Mutational analysis of a minibinder against a bacterial BON domain-containing protein

Target, a bacterial BON domain-containing protein: MDQKENQTDLKITQQIRQSVMADGSLSFTAKNVKIITAGGKVTLRGPVKTDAERSAIEAAARKVAGVSQVDNQIEVKK

Starting minibinder: DKEKYKEIALDLLSAANYFEEIAEHSSSEKLKVLLQEYINRLSKFAKEGGFDDDEKEEILEIIRSFRQ

Co-folded model of the target and the binder:
């Protein structure tokens, strides 16, 4: 399945994006996370600087209504 | 001064990611053009802003991720 989203999925992506951009503890790198939502399943990709950032982004995704599954593919870059 | 540049960079990064997410949903060529305009402005701020070396490298790597 490609990364296309329906309107409900787009709203989920944007709510996660809003939460990530509002988190002042996240680095510029972490705020560039790729967020793909399809059918309520959220895939997170891209580098972050720490395990704490990876966990914070997953938590932000899980808090959004309509998210049924989070596939956290974020990599910690040293 | 530095806080102003950081705030602007964060706004540009936010806009770029929002436009990318919308553009992938709608296949809009206009949004892809707007995305690149925001990335070009972010590149200018990376060169002119008072960012430390680590932040500057983060921003440059982000720019590369959008430019392929």
């Amino acid at each position: 399945m490609d990364q296309k989203e329906n309107q409900t999925d787009l709203k989920i992506t944007q709510q996660i994006r809003q939460s990530v951009m509002a988190d002042g503890s996240l680095s510029f790198t972490a705020k560039n996370v790729k967020i793909i939502t399809a059918g309520g399943k959220v895939t997170l990709r891209g580098p972050v600087k720490t395990d704490a950032e990876r966990s914070a982004i997953e938590a932000a995704a899980r808090k959004v209504a309509g998210v049924s599954q989070v596939d956290n593919q974020i990599e910690v870059k040293k | 001064d530095k806080e102003k540049y950081k705030e602007i960079a964060l706004d540009l990064l936010s806009a770029a990611n929002y436009f990318e997410e919308i553009a992938e949903h709608s296949s809009s060529e206009k949004l892809k053009v707007l995305l690149q305009e925001y990335i070009n402005r972010l590149s200018k701020f990376a060169k002119e802003g008072g960012f430390d070396d680590d932040e500057k490298e983060e921003i440059l790597e982000i720019i590369r991720s959008f430019r392929q």

Every structure and binding outcome described here was predicted by computation, and none was measured.

1. Y18D+E61F was made in the starting design, the initial lead. Binder Tyr18, in helix 1, had rested against target Gln14 and Arg17 and hydrogen-bonded to the Gln18 backbone, while binder Glu61, in helix 3, had no persistent partner. The pair was judged a heavy loser for predicted binding. No reliable complex emerged. Aspartate probably could not cover the surface that the ring had, although Phe61 may have contributed.

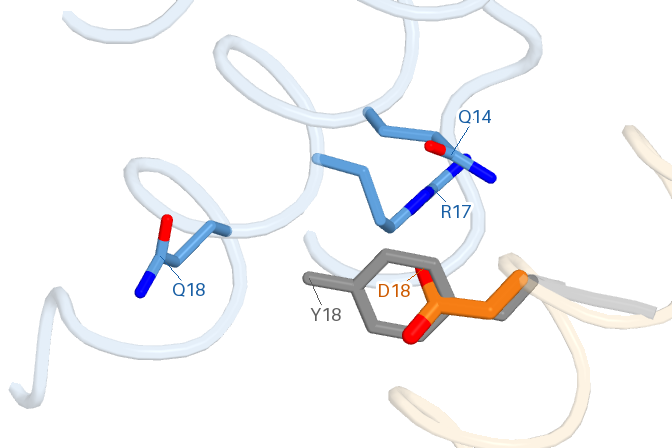
Y18D is shown with target Gln14, Arg17 and Gln18, with the old side chain gray, the new one orange and target residues blue. The close-ups each come from a single predicted structure, whose polar contacts are dashed; a bond that most other predictions lack is treated as absent in the text.

2. E55D shortened a helix 3 glutamate that had leaned on target Phe28. With this mutation, predicted affinity fell. Asp55 had no lasting partner, and binder Ala9, Leu10 and Leu13 lost contact with target Phe28, Lys31 and Met21, respectively. Since the charge was unchanged, side-chain length probably mattered.

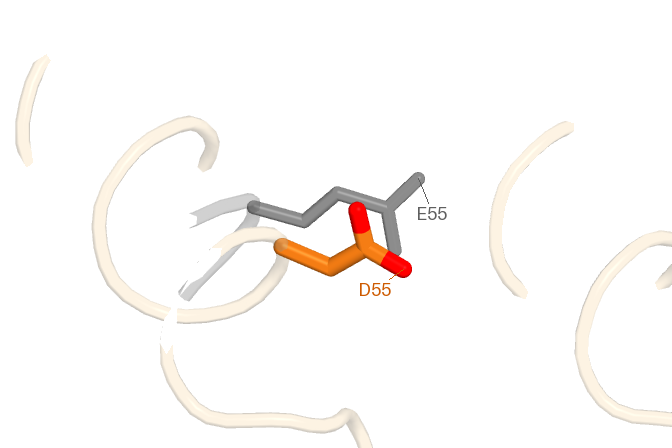
E55D is shown with no target residue near enough to draw.

3. L13K+Y18N altered two helix 1 residues. Binder Leu13 had nestled among target Met21, Lys31 and Asn32, and Tyr18 had covered target Gln14 and Arg17. The computed binding verdict was strongly unfavorable. The binder could not be placed with confidence. Lysine plausibly brought an unwelcome charge near target Lys31, and asparagine offered less surface than tyrosine, but the effects were not separated.

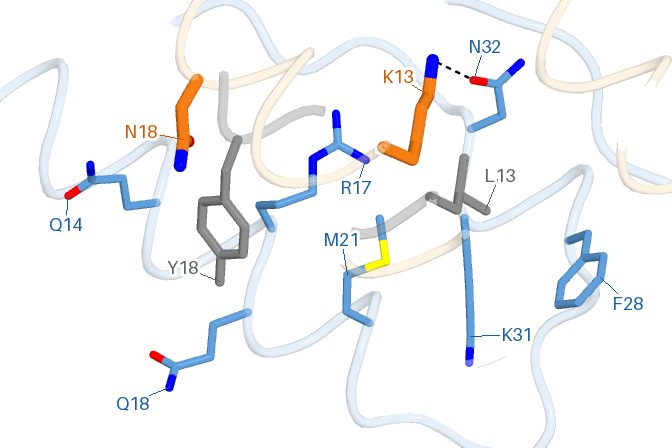
Y18N and L13K are shown with target Gln14, Arg17, Gln18, Met21, Phe28, Lys31 and Asn32.

4. H25A+E58Q changed both target-facing helices. Binder His25 had touched target Asn6 and Leu10. Binder Glu58 had lain against target Phe28 and Lys49, hydrogen-bonded to the Phe28 and Thr29 backbone and to the Thr29 side chain, and formed a salt bridge with Lys49. The mutant ranked as a major loser for modelled binding. Its placement was uncertain. Losing either the histidine ring or the glutamate charge could have been responsible.

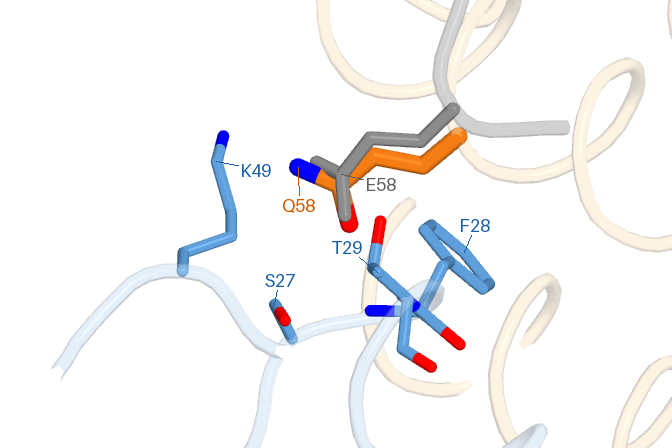
E58Q is shown with target Ser27, Phe28, Thr29 and Lys49.

5. E58K reversed the charge of the binder residue that had linked target Phe28, Thr29 and Lys49. Predicted affinity dropped sharply, and no dependable binding geometry was found. Lysine cannot accept hydrogen bonds as a carboxylate does, and it would probably be repelled by target Lys49.

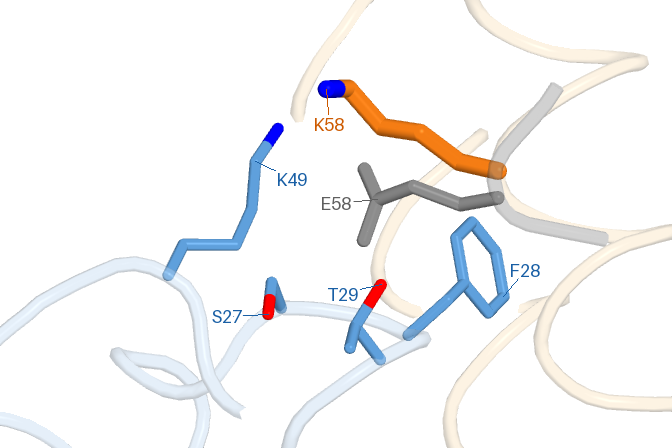
E58K is shown with target Ser27, Phe28, Thr29 and Lys49.

6. I62L replaced a helix 3 isoleucine that had fitted against target Phe28 and Asn32. For predicted binding, the verdict was markedly unfavorable. The complex was too uncertain to assign contacts. Leucine matches isoleucine in size but branches farther from the backbone, so this site appeared sensitive to shape.

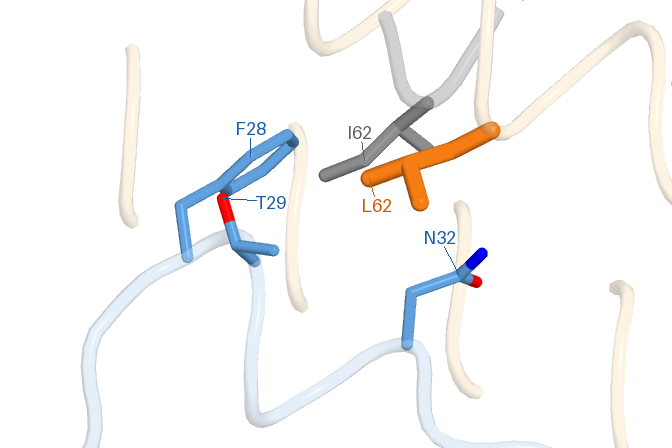
I62L is shown with target Phe28, Thr29 and Asn32.

7. S14G+E55D trimmed binder Ser14, which had touched target Met21 from helix 1, and Glu55, which had touched target Phe28. The combination counted as a severe loser for computed binding. No credible arrangement of the chains resulted. E55D alone had already been detrimental, and glycine may have compounded this by loosening the helix.

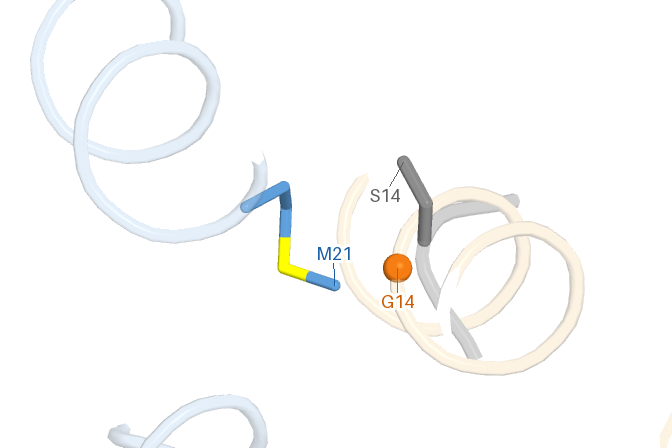
S14G is shown with target Met21.

8. I62Y put an aromatic ring where binder Ile62 had met target Phe28 and Asn32. With it, expected affinity fell steeply. The prediction again failed to settle on a complex. Together with the leucine mutant, this suggested a snug site suited to a compact, beta-branched side chain.

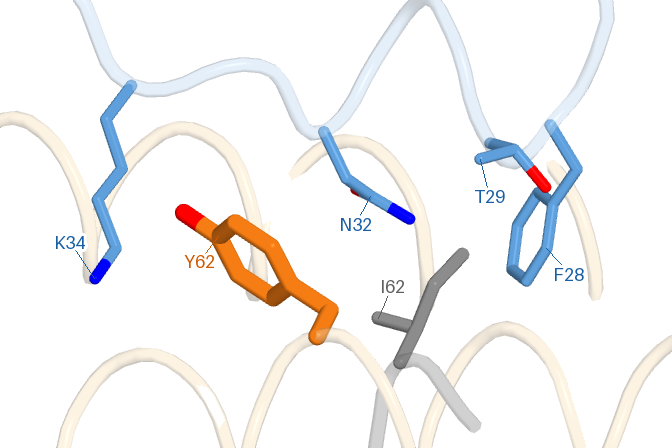
I62Y is shown with target Phe28, Thr29, Asn32 and Lys34.

9. S26N+S43A changed serines in binder helices 1 and 2, neither of which had consistently touched the target. The predicted binding verdict was favorable, and the mutant became the current lead. Neither new residue engaged the target, so contacts did not explain the gain. Alanine may have stabilized helix 2, but neither mutation was tested alone.

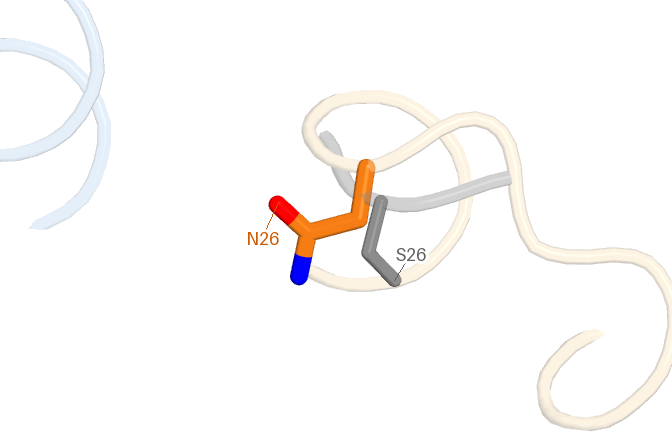
S26N is shown with no target residue within drawing range.

10. I59L was made in the current lead, where helix 3 residue Ile59 had pressed against target Phe28. It emerged as a winner for predicted binding and was carried forward. Leu59 kept the same partner. Its shape may have suited the ring better, or its greater helix propensity may have helped. The same exchange had been poorly tolerated at binder position 62, only one turn away.

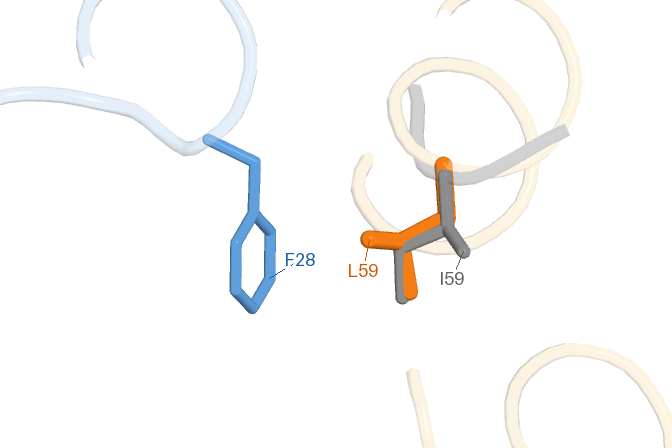
I59L is shown with target Phe28.

11. F19Y added a hydroxyl to binder Phe19, a helix 1 residue without a regular target partner. Modelled affinity declined. Tyr19 also stayed clear of the target, leaving no explanation at the interface. The polar group may have disturbed the binder's own packing.

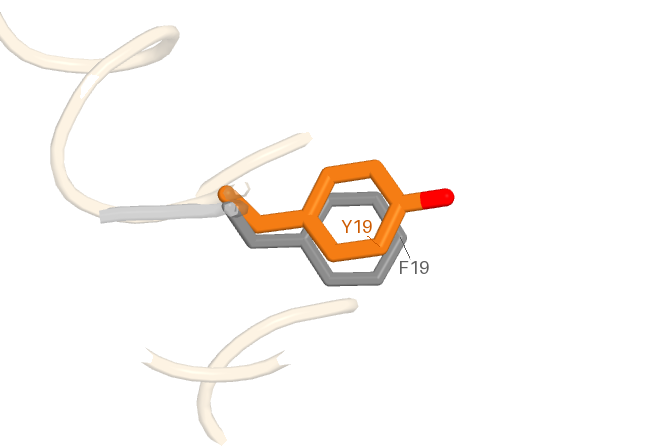
F19Y is shown without target residues, none being close enough.

12. A9D+Y18G altered binder Ala9, which had adjoined target Phe28, and Tyr18, which had engaged target Gln14, Arg17 and Gln18. The verdict on computed binding was highly unfavorable. No trustworthy complex was obtained. Aspartate probably placed charge against a hydrophobic ring, while glycine removed a large side chain and favored helix fraying. All replacements of Tyr18 fared badly, but each came with a second mutation.

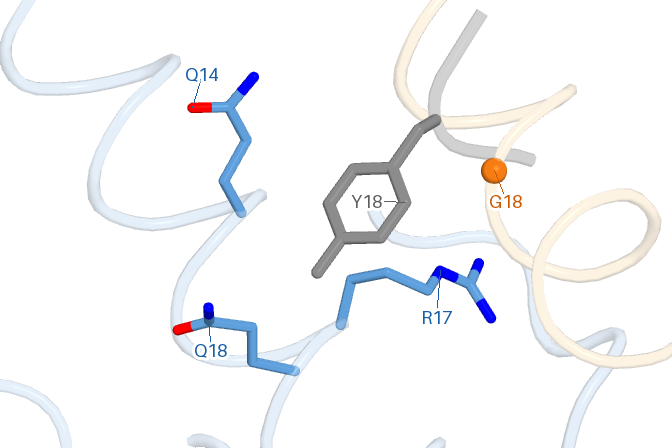
Y18G is shown with target Gln14, Arg17 and Gln18.

13. L10T put a smaller, more polar residue in helix 1, where binder Leu10 had contacted target Phe28 and Lys31. It was rated a winner for modelled binding and joined the current lead. Thr10 retained only Lys31, and the hydrogen bond from binder Ser65 to target Asn32 disappeared. These losses did not account for the improvement, although threonine may have been better suited to a partly exposed site beside lysine.

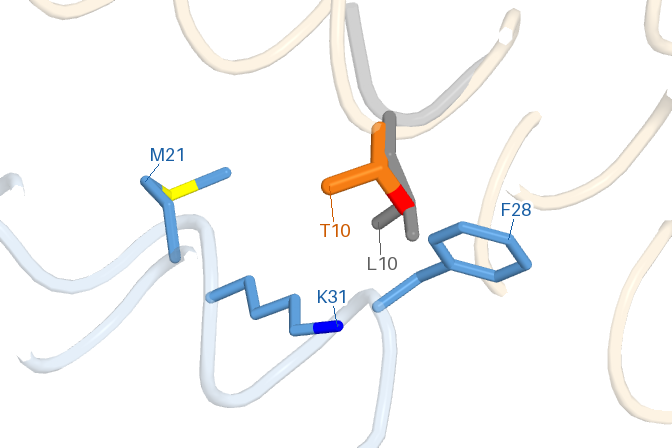
L10T is shown with target Met21, Phe28 and Lys31.

14. S14G+D54E removed the binder side chain that had touched target Met21 and lengthened Asp54, which had no stable partner, in helix 3. Predicted affinity stayed about where it was, and the current lead was retained. Gly14 only grazed Met21, while Glu54 formed a salt bridge with target Lys49. The effects could have cancelled, or both could have been small.

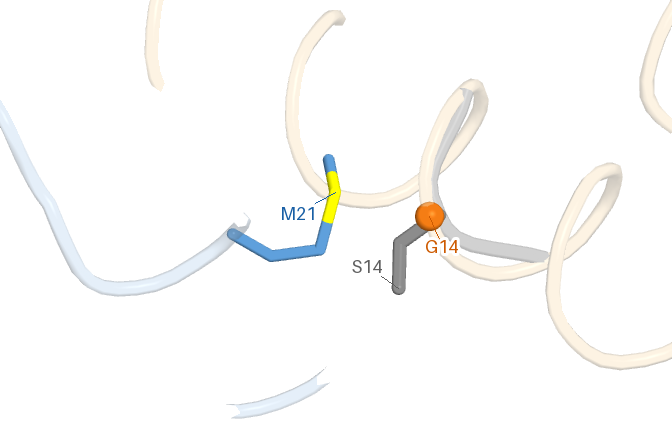
S14G is shown beside target Met21.

15. E58K was repeated in the current lead, where binder Glu58 had both touched and made polar bonds with target Phe28, Thr29 and Lys49. The predicted binding verdict was strongly unfavorable. Lys58 held no persistent contact, and binder Glu55 left target Phe28. Binder His25 lost its packing and backbone hydrogen bond with target Asn6 and touched target Asp9 instead. Changes at both ends of the interface suggested that the carboxylate had helped position the whole binder.

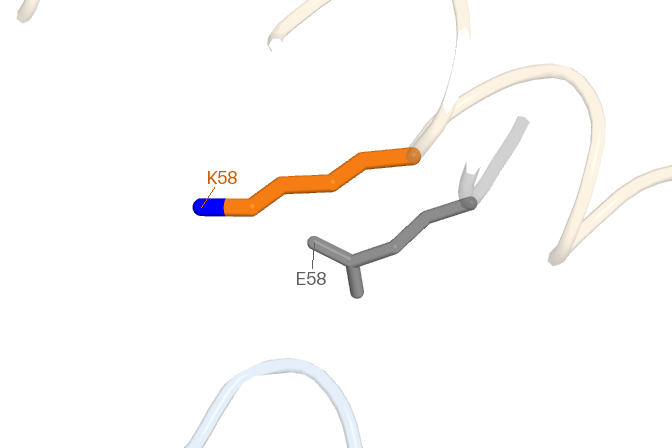
E58K is shown with no target residue sufficiently near to include.

16. E55D was likewise revisited in the current lead, where binder Glu55 still lay against target Phe28. It was classed as a loser for computed binding. This time Asp55 kept the contact, while binder Glu58 lost its packing against target Thr29. Both single mutants were consistent with the longer glutamate covering the ring better, although the contacts alone did not establish this.

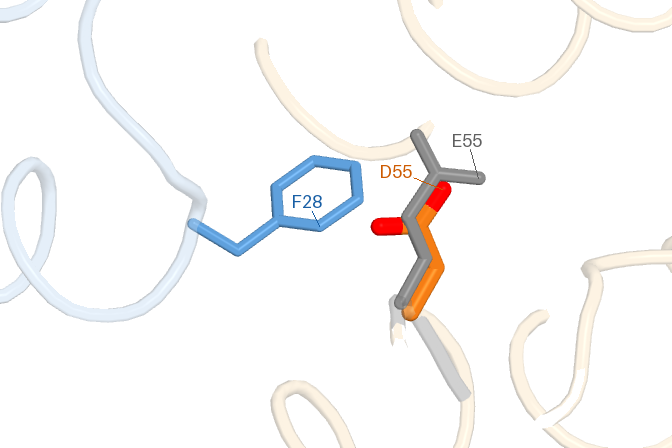
E55D is shown with target Phe28.

17. D54E alone extended binder Asp54, which had made no sustained target contact. Expected affinity was essentially unchanged, and the mutation was not kept. Glu54 again formed a salt bridge with target Lys49, and binder Glu58 no longer lay against target Thr29. A second, probably exposed, ion pair to that lysine apparently added little. Comparison with mutant 14 implied that S14G had also cost little in this background.

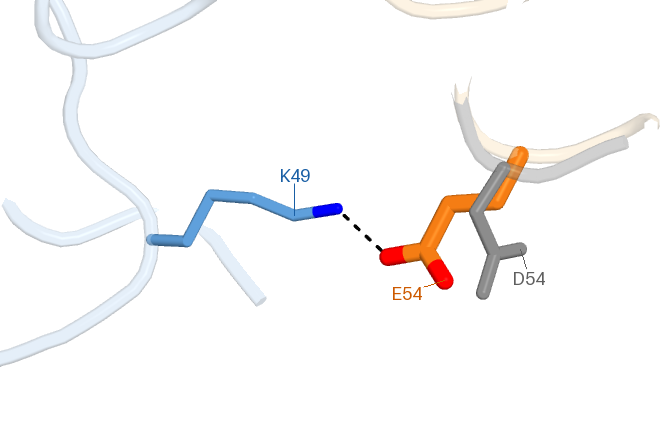
D54E is shown with target Lys49.

The best design overall was mutant 13, carrying L10T+S26N+S43A+I59L. Its interface was modelled with confidence, and its predicted binding was far better than that of the starting design.

Final minibinder: DKEKYKEIATDLLSAANYFEEIAEHNSSEKLKVLLQEYINRLAKFAKEGGFDDDEKEELLEIIRSFRQ

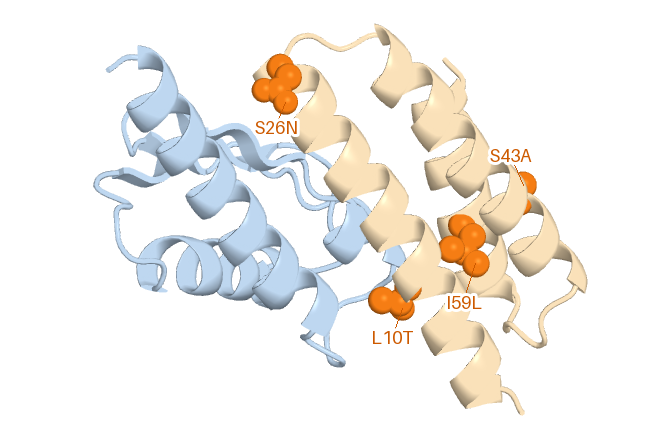
The final complex is shown with the target pale blue, the binder pale orange and the side chains differing from the start as orange spheres.

The predictions favored a binder that enclosed target Phe28, here with Lys6, Ala9, Phe51, Glu55, Glu58, Leu59 and Ile62. Position 62 preferred isoleucine to leucine or tyrosine, position 59 preferred leucine to isoleucine, and position 55 preferred glutamate to aspartate. Position 58 favored a carboxylate able to hydrogen-bond to target Phe28 and Thr29 while pairing with Lys49.

Along binder helix 1, the models favored threonine over leucine at position 10, beside target Lys31. They also supported keeping small Ala9, hydrophobic Leu13, aromatic Tyr18 and the His25 ring, although that evidence came only from double mutants. Binder Asn17 hydrogen-bonded to target Arg17 and Asn32, and binder Glu20 and Glu21 paired with target Lys34 and Arg17, respectively, but these were never varied. Away from the interface, Asn26 and Ala43 were favored as a pair. The predictions argued most clearly against a positive charge at binder position 58, reshaping Ile62, shortening Glu55 and adding a hydroxyl to Phe19, and they gave no reward for a second salt bridge to target Lys49.